Editing an antibody Fv against a bacterial methyltransferase

The target is a bacterial methylated-DNA--[protein]-cysteine S-methyltransferase, whose residues carry no prefix: MTSFTEKVIDIIQNIPEGKVMTYGQIARLAGNHRAARQVARILHSMSKKYGLPWHRVINAKGQIAIADEGAYQEQVMNLQMEGVEVGVNGSVDLDKYQAGS

The starting Fv, numbered sequentially along its heavy (H:) and light (L:) chains: VH: QVQLVQSGAEVKKPGASVKVSCETSGYTFTKYNTSWVRQAPGHGLEWMGWISTYSGKPNYAQKLQGRVTMTTDTSTSTAYMELRSLRSDDTAVYYCARISRELGGFDYWGQGTLVTVSS VL: DIQMTQSPSSVSASVGDRVTITCRASQGISSNLAWFQHKPGKAPKLLIYAASSLHSGVPSRFSGSGSGTDFTLTISSLQPEDFATYYCQQSLSATATFGQGTRLEIK

Backbone model:
């Protein structure tokens, strides 16, 4: 497992309940601001193994990006149960809910 | 054609339980969460909770915590709602509804199941 | 929880009238509001979503407007089949909440 991948996992595991981060934000914090798609791949392949709170990761527009409708609605439910408001088309107010730098 | 077909009317005594089924067709069951809503006579619509058809995880209305269980059977594309320790004010028509991503709301509803709780 | 308050509780109107029903949220919900029509003995029917978008198959005499906390459902020319109770709803938070309903009676 690469150093970048280890950093991504650590960052995601530590997103606070009731907060979100964007794929690009996580990539930047893990040391490669151009690797947002790699963050998405890590979430897809490693969330079950490491128990990652994948529902706390959204895109830079503040929207849930998951294409699979079942997983999409699961993400909505999990965010709302943590007190995150989720609107039409999976929109989340990043000013209100985005975690740290 | 999306359909949600519910089980038939029930008459129960106080203290009993009821389990209402919602058999779905015309869509991929695991792609749309299922919600339950009820309406008591002379009252408005009351949201009871919803269940993820993807994971089976429910989210219940606070008032019903401890008395309600929502489940799914993906092999039959069917959602279930069980309400325990029935009281007379649980007399209502119970609806299942499908939740749509695009609409952010309940786009298709079952026909309703009347549950009457009387001594 | 986000409280949804409808006004009026009931309204009597004649065929052809313009009818407005209002809904107020206890906090800002942007445009995350739906309107439902409910007739006795039938399932509720979605009319309007995202505050102003008309659901498929709903007659164009129905329209929705508003953003933030104040929302309006308008029926531009009331028809006999529009006799029903109308509900607004938000599902922005974990608890989907309905307004208390507005009963529309045809004179």
């Amino acid at each position: 497992m690469t150093s970048f991948t280890e950093k991504v996992i650590d960052i995601i595991q530590n997103i606070p309940e009731g907060k979100v981060m964007t794929y690009g934000q996580i990539a930047r914090l893990a040391g490669n601001h151009r690797a947002a798609r790699q963050v998405a791949r890590i979430l897809h392949s490693m969330s079950k193994k490491y128990g990652l709170p994948w529902h706390r990761v959204i895109n830079a527009k503040g929207q849930i990006a998951i294409a699979d409708e079942g997983a999409y609605q699961e993400q909505v439910m999990n965010l709302q149960m943590e007190g995150v408001e989720v609107g039409v088309n999976g929109s989340v107010d990043l000013d209100k809910y985005q975690a740290g730098s | 054609q999306v359909q949600l077909v519910q089980s038939g009317a029930e008459v129960k005594k106080p203290g009993a339980s009821v389990k209402v089924s919602c058999e779905t067709s015309g869509y991929t069951f695991t792609k749309y969460n299922t919600s339950w809503v009820r309406q008591a006579p002379g009252h408005g619509l009351e949201w009871m909770g919803w269940i993820s058809t993807y994971s089976g995880k429910p989210n219940y209305a606070q008032k019903l915590q401890g008395r309600v269980t929502m489940t799914t059977d993906t092999s039959t594309s069917t959602a279930y709602m069980e309400l325990r320790s029935l009281r007379s004010d649980d007399t209502a028509v119970y609806y299942c509804a499908r939740i749509s991503r695009e609409l952010g709301g309940f786009d298709y509803w079952g026909q309703g199941t009347l549950v009457t709780v009387s001594s | 929880d986000i409280q949804m308050t409808q006004s009026p509780s009931s309204v009597s109107a004649s065929v052809g009238d313009r009818v407005t029903i209002t809904c107020r949220a206890s906090q800002g919900i942007s445009s995350n509001l739906a309107w439902f029509q409910h007739k006795p003995g039938k399932a509720p029917k979605l009319l309007i979503y995202a505050a102003s978008s008309l659901h498929s198959g709903v007659p164009s005499r129905f329209s929705g407007s508003g953003s933030g906390t104040d929302f309006t459902l308008t029926i531009s020319s009331l028809q006999p089949e529009d006799f029903a109770t109308y509900y607004c709803q938000q599902s922005l938070s974990a608890t989907a909440t309905f307004g208390q309903g507005t009963r529309l009676e045809i004179k």

All structures and binding outcomes here are computed predictions, and nothing was measured.

What does H:S52K/H:I99N do to the starting design, the first incumbent? In CDR-H2, H:S52 hydrogen-bonds to E74 and rests against M77. In CDR-H3, the backbone of H:I99 bonds to Q73.

Result: The design is far less likely to bind, by the model, and has no reliable pose. Lysine may be too long for the serine's place against the target helix, but either edit could be responsible.

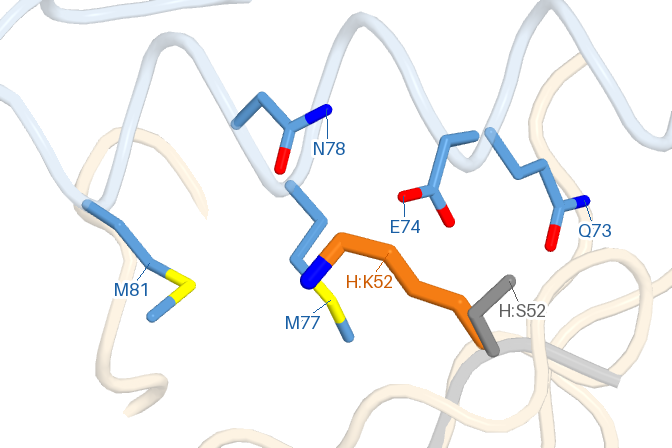
H:S52K, laid onto the earlier pose near Q73, E74, M77, N78 and M81, with the old side chain gray, the new one orange and the target blue. Each close-up shows one of several predicted models, with close polar atoms joined by dashes; the discussion ignores those that don't recur across predictions.

How does L:N32S fare? This CDR-L1 asparagine lies against G87 and V88 in a target loop and hydrogen-bonds to the V88 backbone.

Result: The modelled interaction gets weaker. Serine only grazes V86, G87 and V88, and is probably too short to keep the bond. New heavy-chain contacts with E69, G70 and Q73 do not make up the loss.

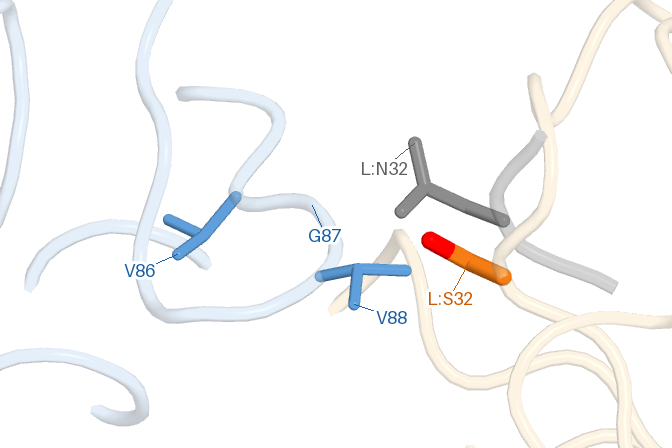
L:N32S beside V86, G87 and V88.

What about L:N32Q, which lengthens by one carbon the amide side chain that bonds to the V88 backbone?

Result: The calculation strongly disfavors it and finds no convincing pose. Since serine also loses, this site seems to need a polar group at just asparagine's reach.

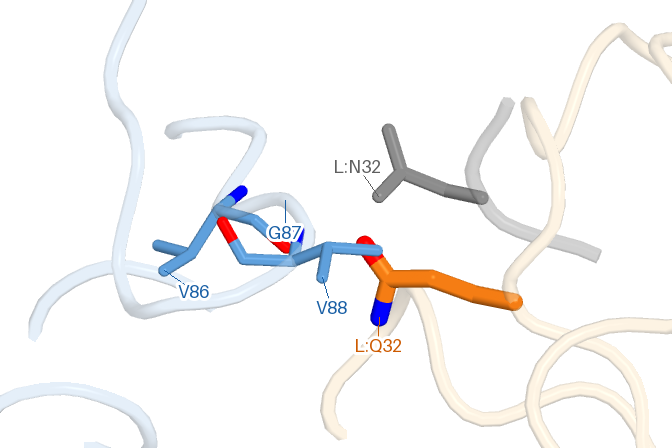
L:N32Q beside V86, G87 and V88.

What happens with H:S52K/L:S93H? H:S52 touches E74 and M77, while L:S93 in CDR-L3 bonds to Q80 through its backbone.

Result: This pair comes out far behind in the prediction, with no trustworthy placement on the target. H:S52K is common to both paired designs and is the natural suspect, though it is never tried alone.

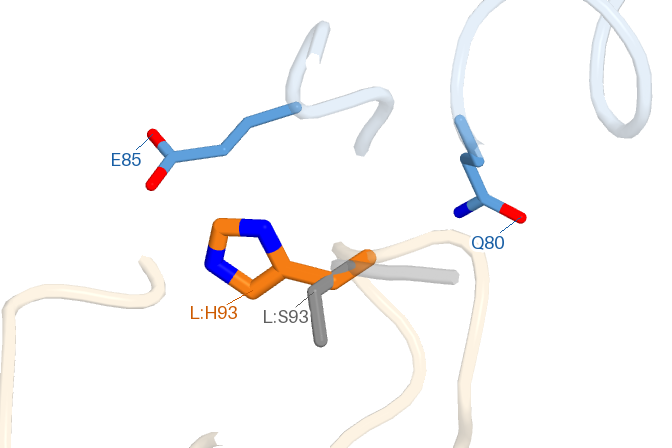
L:S93H, laid onto the earlier pose near Q80 and E85.

How does H:I99V/L:S93T compare? Both old residues bond to the target through their backbones, H:I99 to Q73 and L:S93 to Q80.

Result: The design is more likely to bind, by the model, and becomes the incumbent. H:V99 keeps the Q73 bond, while L:T93 only brushes Q80 and E85. These contacts do not explain the gain, and neither edit can be credited separately.

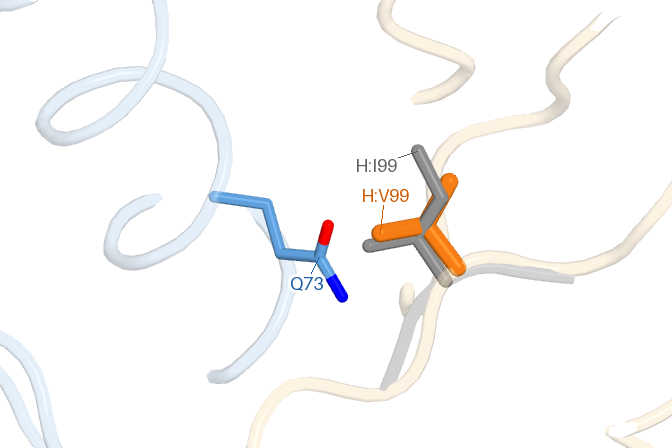
H:I99V beside Q73.

What does L:S30K bring to CDR-L1, where the serine has no consistent contact with the target?

Result: The modelled interaction gets stronger, and the edit is carried forward. Lysine only skims E85, but a positive charge may suit this acidic area. L:N32 also gains a hydrogen bond to the V86 backbone, while L:Q27 loses its bond to E85, so the benefit could be indirect.

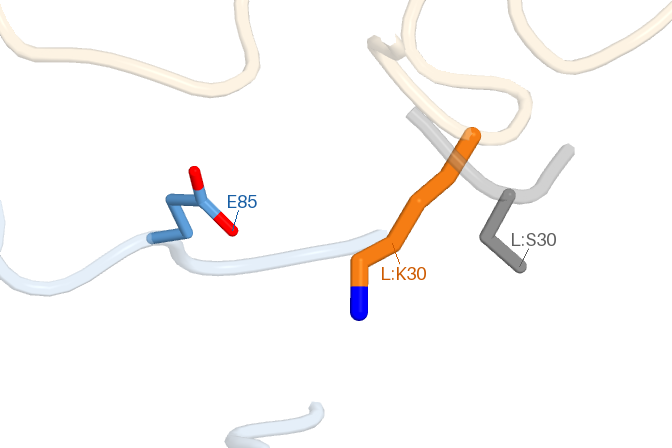
L:S30K beside E85.

What is the effect of L:A94P? The alanine, in CDR-L3, sits against Q80.

Result: It is heavily disfavored by the calculation. Proline touches both Q80 and M81, but L:L92 loses its backbone-to-backbone bond with V86. The ring, which restricts the backbone and removes its NH, probably distorts the loop.

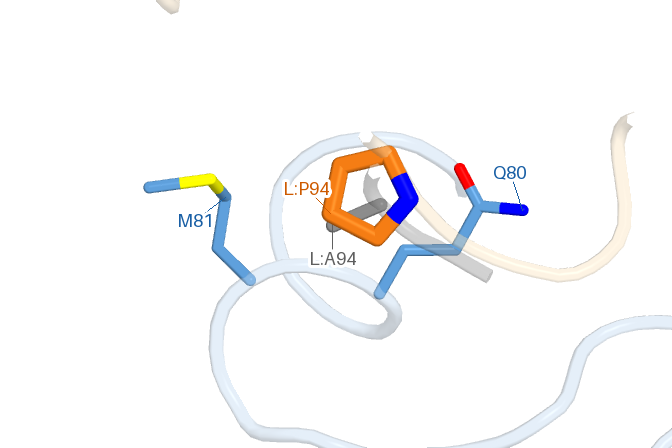
L:A94P beside Q80 and M81.

And L:A94N, which replaces the same methyl group against Q80 with a polar side chain?

Result: The prediction is about level, so the incumbent stays. Asparagine reaches Q80 and M81, and L:A50 picks up V88, to no clear benefit. Touching M81 therefore seems an unlikely cause of proline's loss.

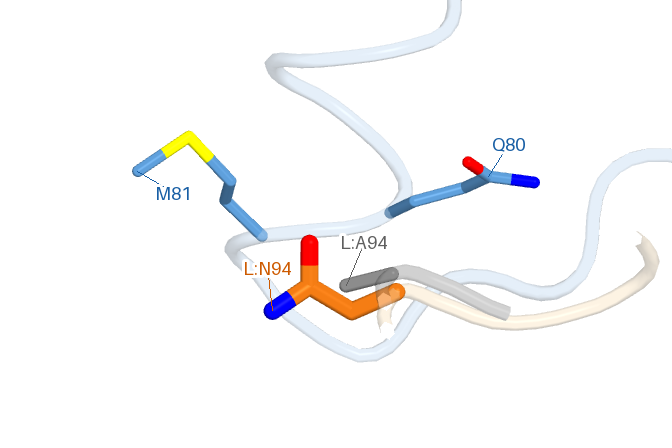
L:A94N beside Q80 and M81.

What does H:S52N do by itself? In the incumbent, the serine hydrogen-bonds to E74, as does nearby H:S55.

Result: The modelled interaction gets much weaker. Asparagine lies against E74 and M77 but bonds to the G70 backbone instead. H:S55 now touches E74 without bonding, and H:Y54 loses contact with it. Two small hydroxyl side chains appear to hold this carboxylate in an arrangement the amide upsets.

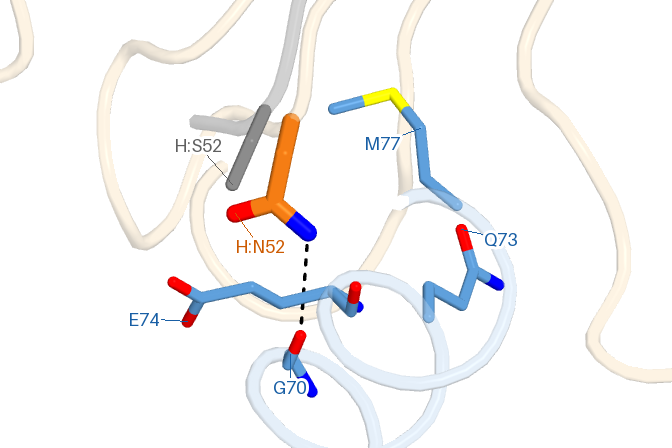
H:S52N beside G70, Q73, E74 and M77.

How does H:S100A/L:N32E turn out? H:S100 in CDR-H3 makes only glancing contact with Q73. L:N32 bonds to the backbones of V86 and V88 and rests on G87.

Result: By the model, binding is much less likely. H:A100 still grazes Q73. L:E32 lies on G87 and V88 and keeps the V88 bond, but not the one to V86. Extra length and a negative charge near E85 may both hurt, which fits the other edits at L:32, although H:S100A could contribute.

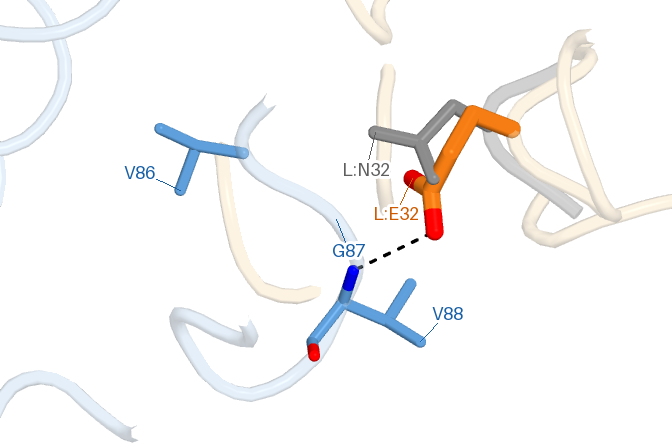
L:N32E beside V86, G87 and V88.

What follows from H:V99T/L:L92M? H:V99 lies against Q73 and bonds to it through its backbone. L:L92 in CDR-L3 rests on E85 and V86, and its backbone bonds to Q80 and V86.

Result: The design falls well behind in the prediction. Those backbone bonds survive, but threonine no longer packs against Q73, methionine no longer packs against V86, and L:N32 loses its V86 bond. Branched, nonpolar side chains may fit best at both sites, though the two effects cannot be separated.

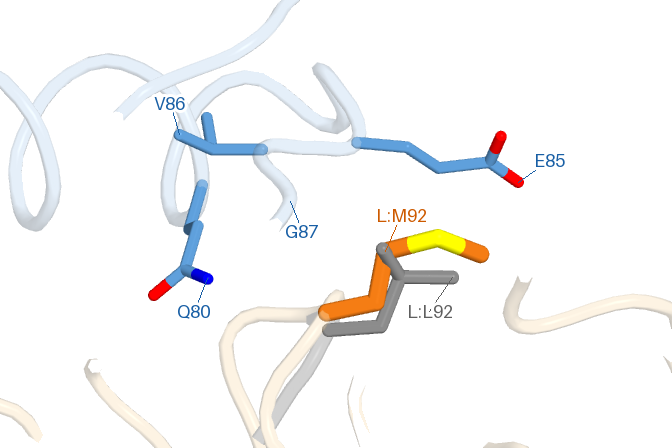
L:L92M beside Q80, E85, V86 and G87.

What about H:S55N, at the other CDR-H2 serine that hydrogen-bonds to E74?

Result: The calculation disfavors it by a wide margin. Asparagine bonds to E74 and presses against it, but H:S52 loses its own E74 bond, H:N33 its backbone bond to Q73, and H:K31 a salt bridge with D68. The larger residue seems to shift the heavy chain's fit. A new L:K30 salt bridge with D93 and an L:A50 contact with V88 do not compensate.

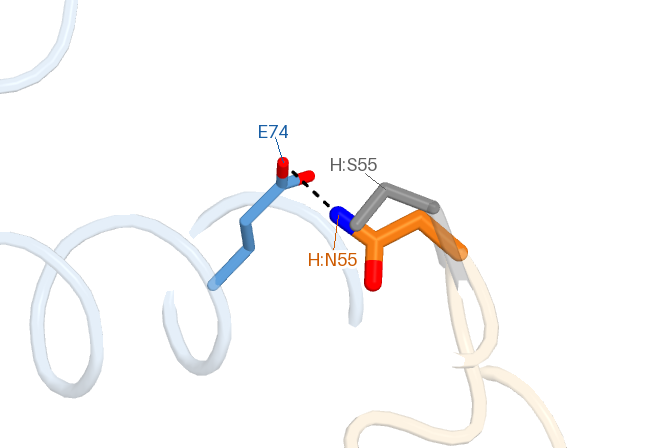
H:S55N beside E74.

How does L:A94K fare, putting a long, charged side chain where alanine meets Q80?

Result: The modelled interaction is essentially unchanged, and alanine is kept. Like asparagine, lysine touches Q80 and M81. The position appears to tolerate varied side chains provided the backbone is undisturbed.

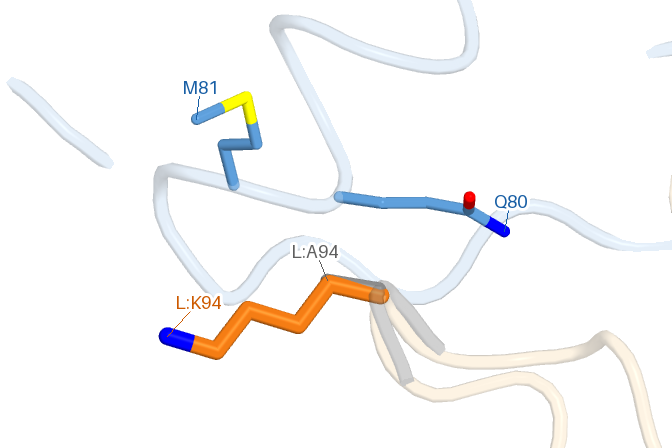
L:A94K beside Q80 and M81.

What happens with H:W50Q? This CDR-H2 tryptophan lies against M77 on the target helix.

Result: The design comes out ahead in the prediction and becomes the incumbent. Glutamine also lies against M77, so the contacts offer no clear explanation. A slimmer, more flexible side chain may let the helix settle more comfortably.

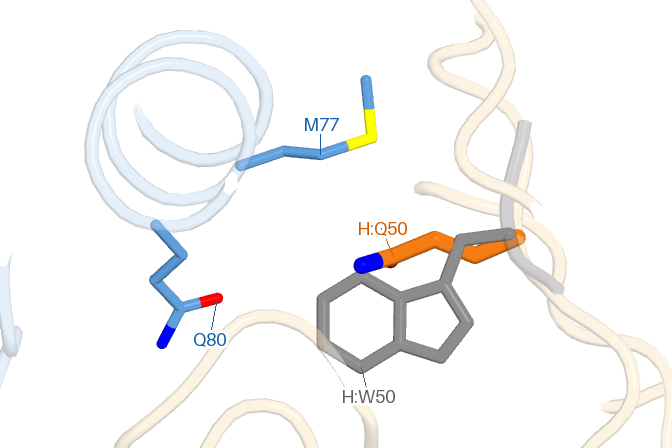
H:W50Q beside M77 and Q80.

What does H:S52H do in place of the serine that hydrogen-bonds to E74?

Result: It is less likely to bind, by the model. Histidine touches E74 but, like asparagine, bonds to the G70 backbone, and H:Y54 loses its contacts with G70, A71 and E74. The loss is milder than with asparagine, so size alone is unlikely to be the explanation. Giving up the E74 bond is the shared feature.

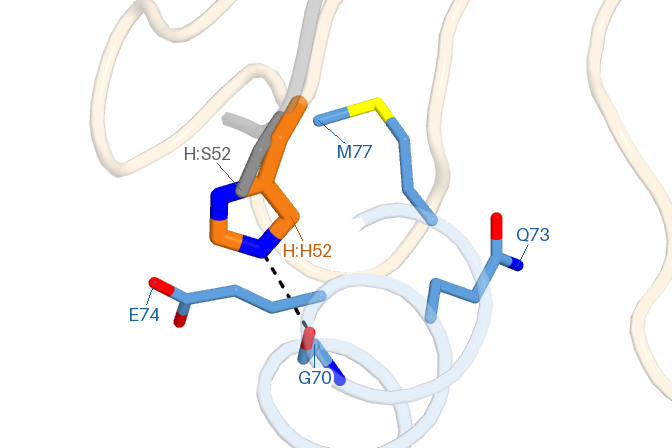
H:S52H beside G70, Q73, E74 and M77.

The best design overall carries H:W50Q/H:I99V/L:S30K/L:S93T. It has a confidently modelled interface and is predicted to be far more likely to bind than the start.

Its sequence is: VH: QVQLVQSGAEVKKPGASVKVSCETSGYTFTKYNTSWVRQAPGHGLEWMGQISTYSGKPNYAQKLQGRVTMTTDTSTSTAYMELRSLRSDDTAVYYCARVSRELGGFDYWGQGTLVTVSS VL: DIQMTQSPSSVSASVGDRVTITCRASQGIKSNLAWFQHKPGKAPKLLIYAASSLHSGVPSRFSGSGSGTDFTLTISSLQPEDFATYYCQQSLTATATFGQGTRLEIK

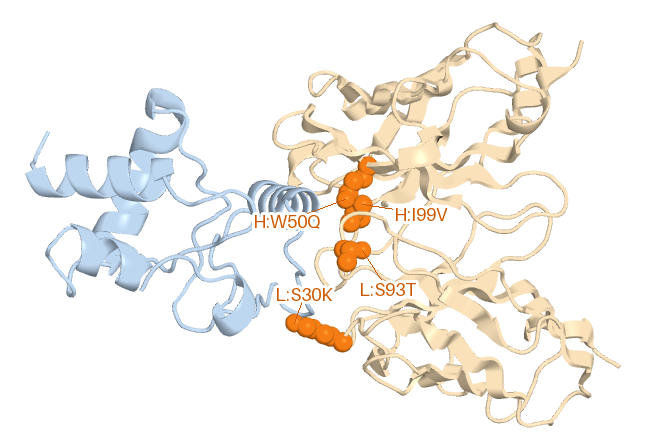
The final complex, with the target pale blue, the binder pale orange and the side chains that differ from the start as orange spheres.

What does this target want from a binder? Along its helix, the predictions favor serines at H:52 and H:55 to hydrogen-bond with E74, and glutamine over tryptophan at H:50 against M77. Valine at H:99 beside Q73 and threonine at L:93 are favored as a pair. H:R101 forms a salt bridge with E69, and H:K31, H:N33, H:Y54, H:K57 and H:N59 add contacts from E69 to M81, though none of these was varied.

At the E85 to V88 loop, the predictions favor asparagine at L:32 to bond with the target's backbone, lysine at L:30 near E85, and probably leucine at L:92, in a CDR-L3 whose backbone bonds to Q80 and V86. L:94 accepts alanine, asparagine or lysine. The calculations argue against proline there, against larger replacements for either E74-binding serine, and against shortening or lengthening L:N32.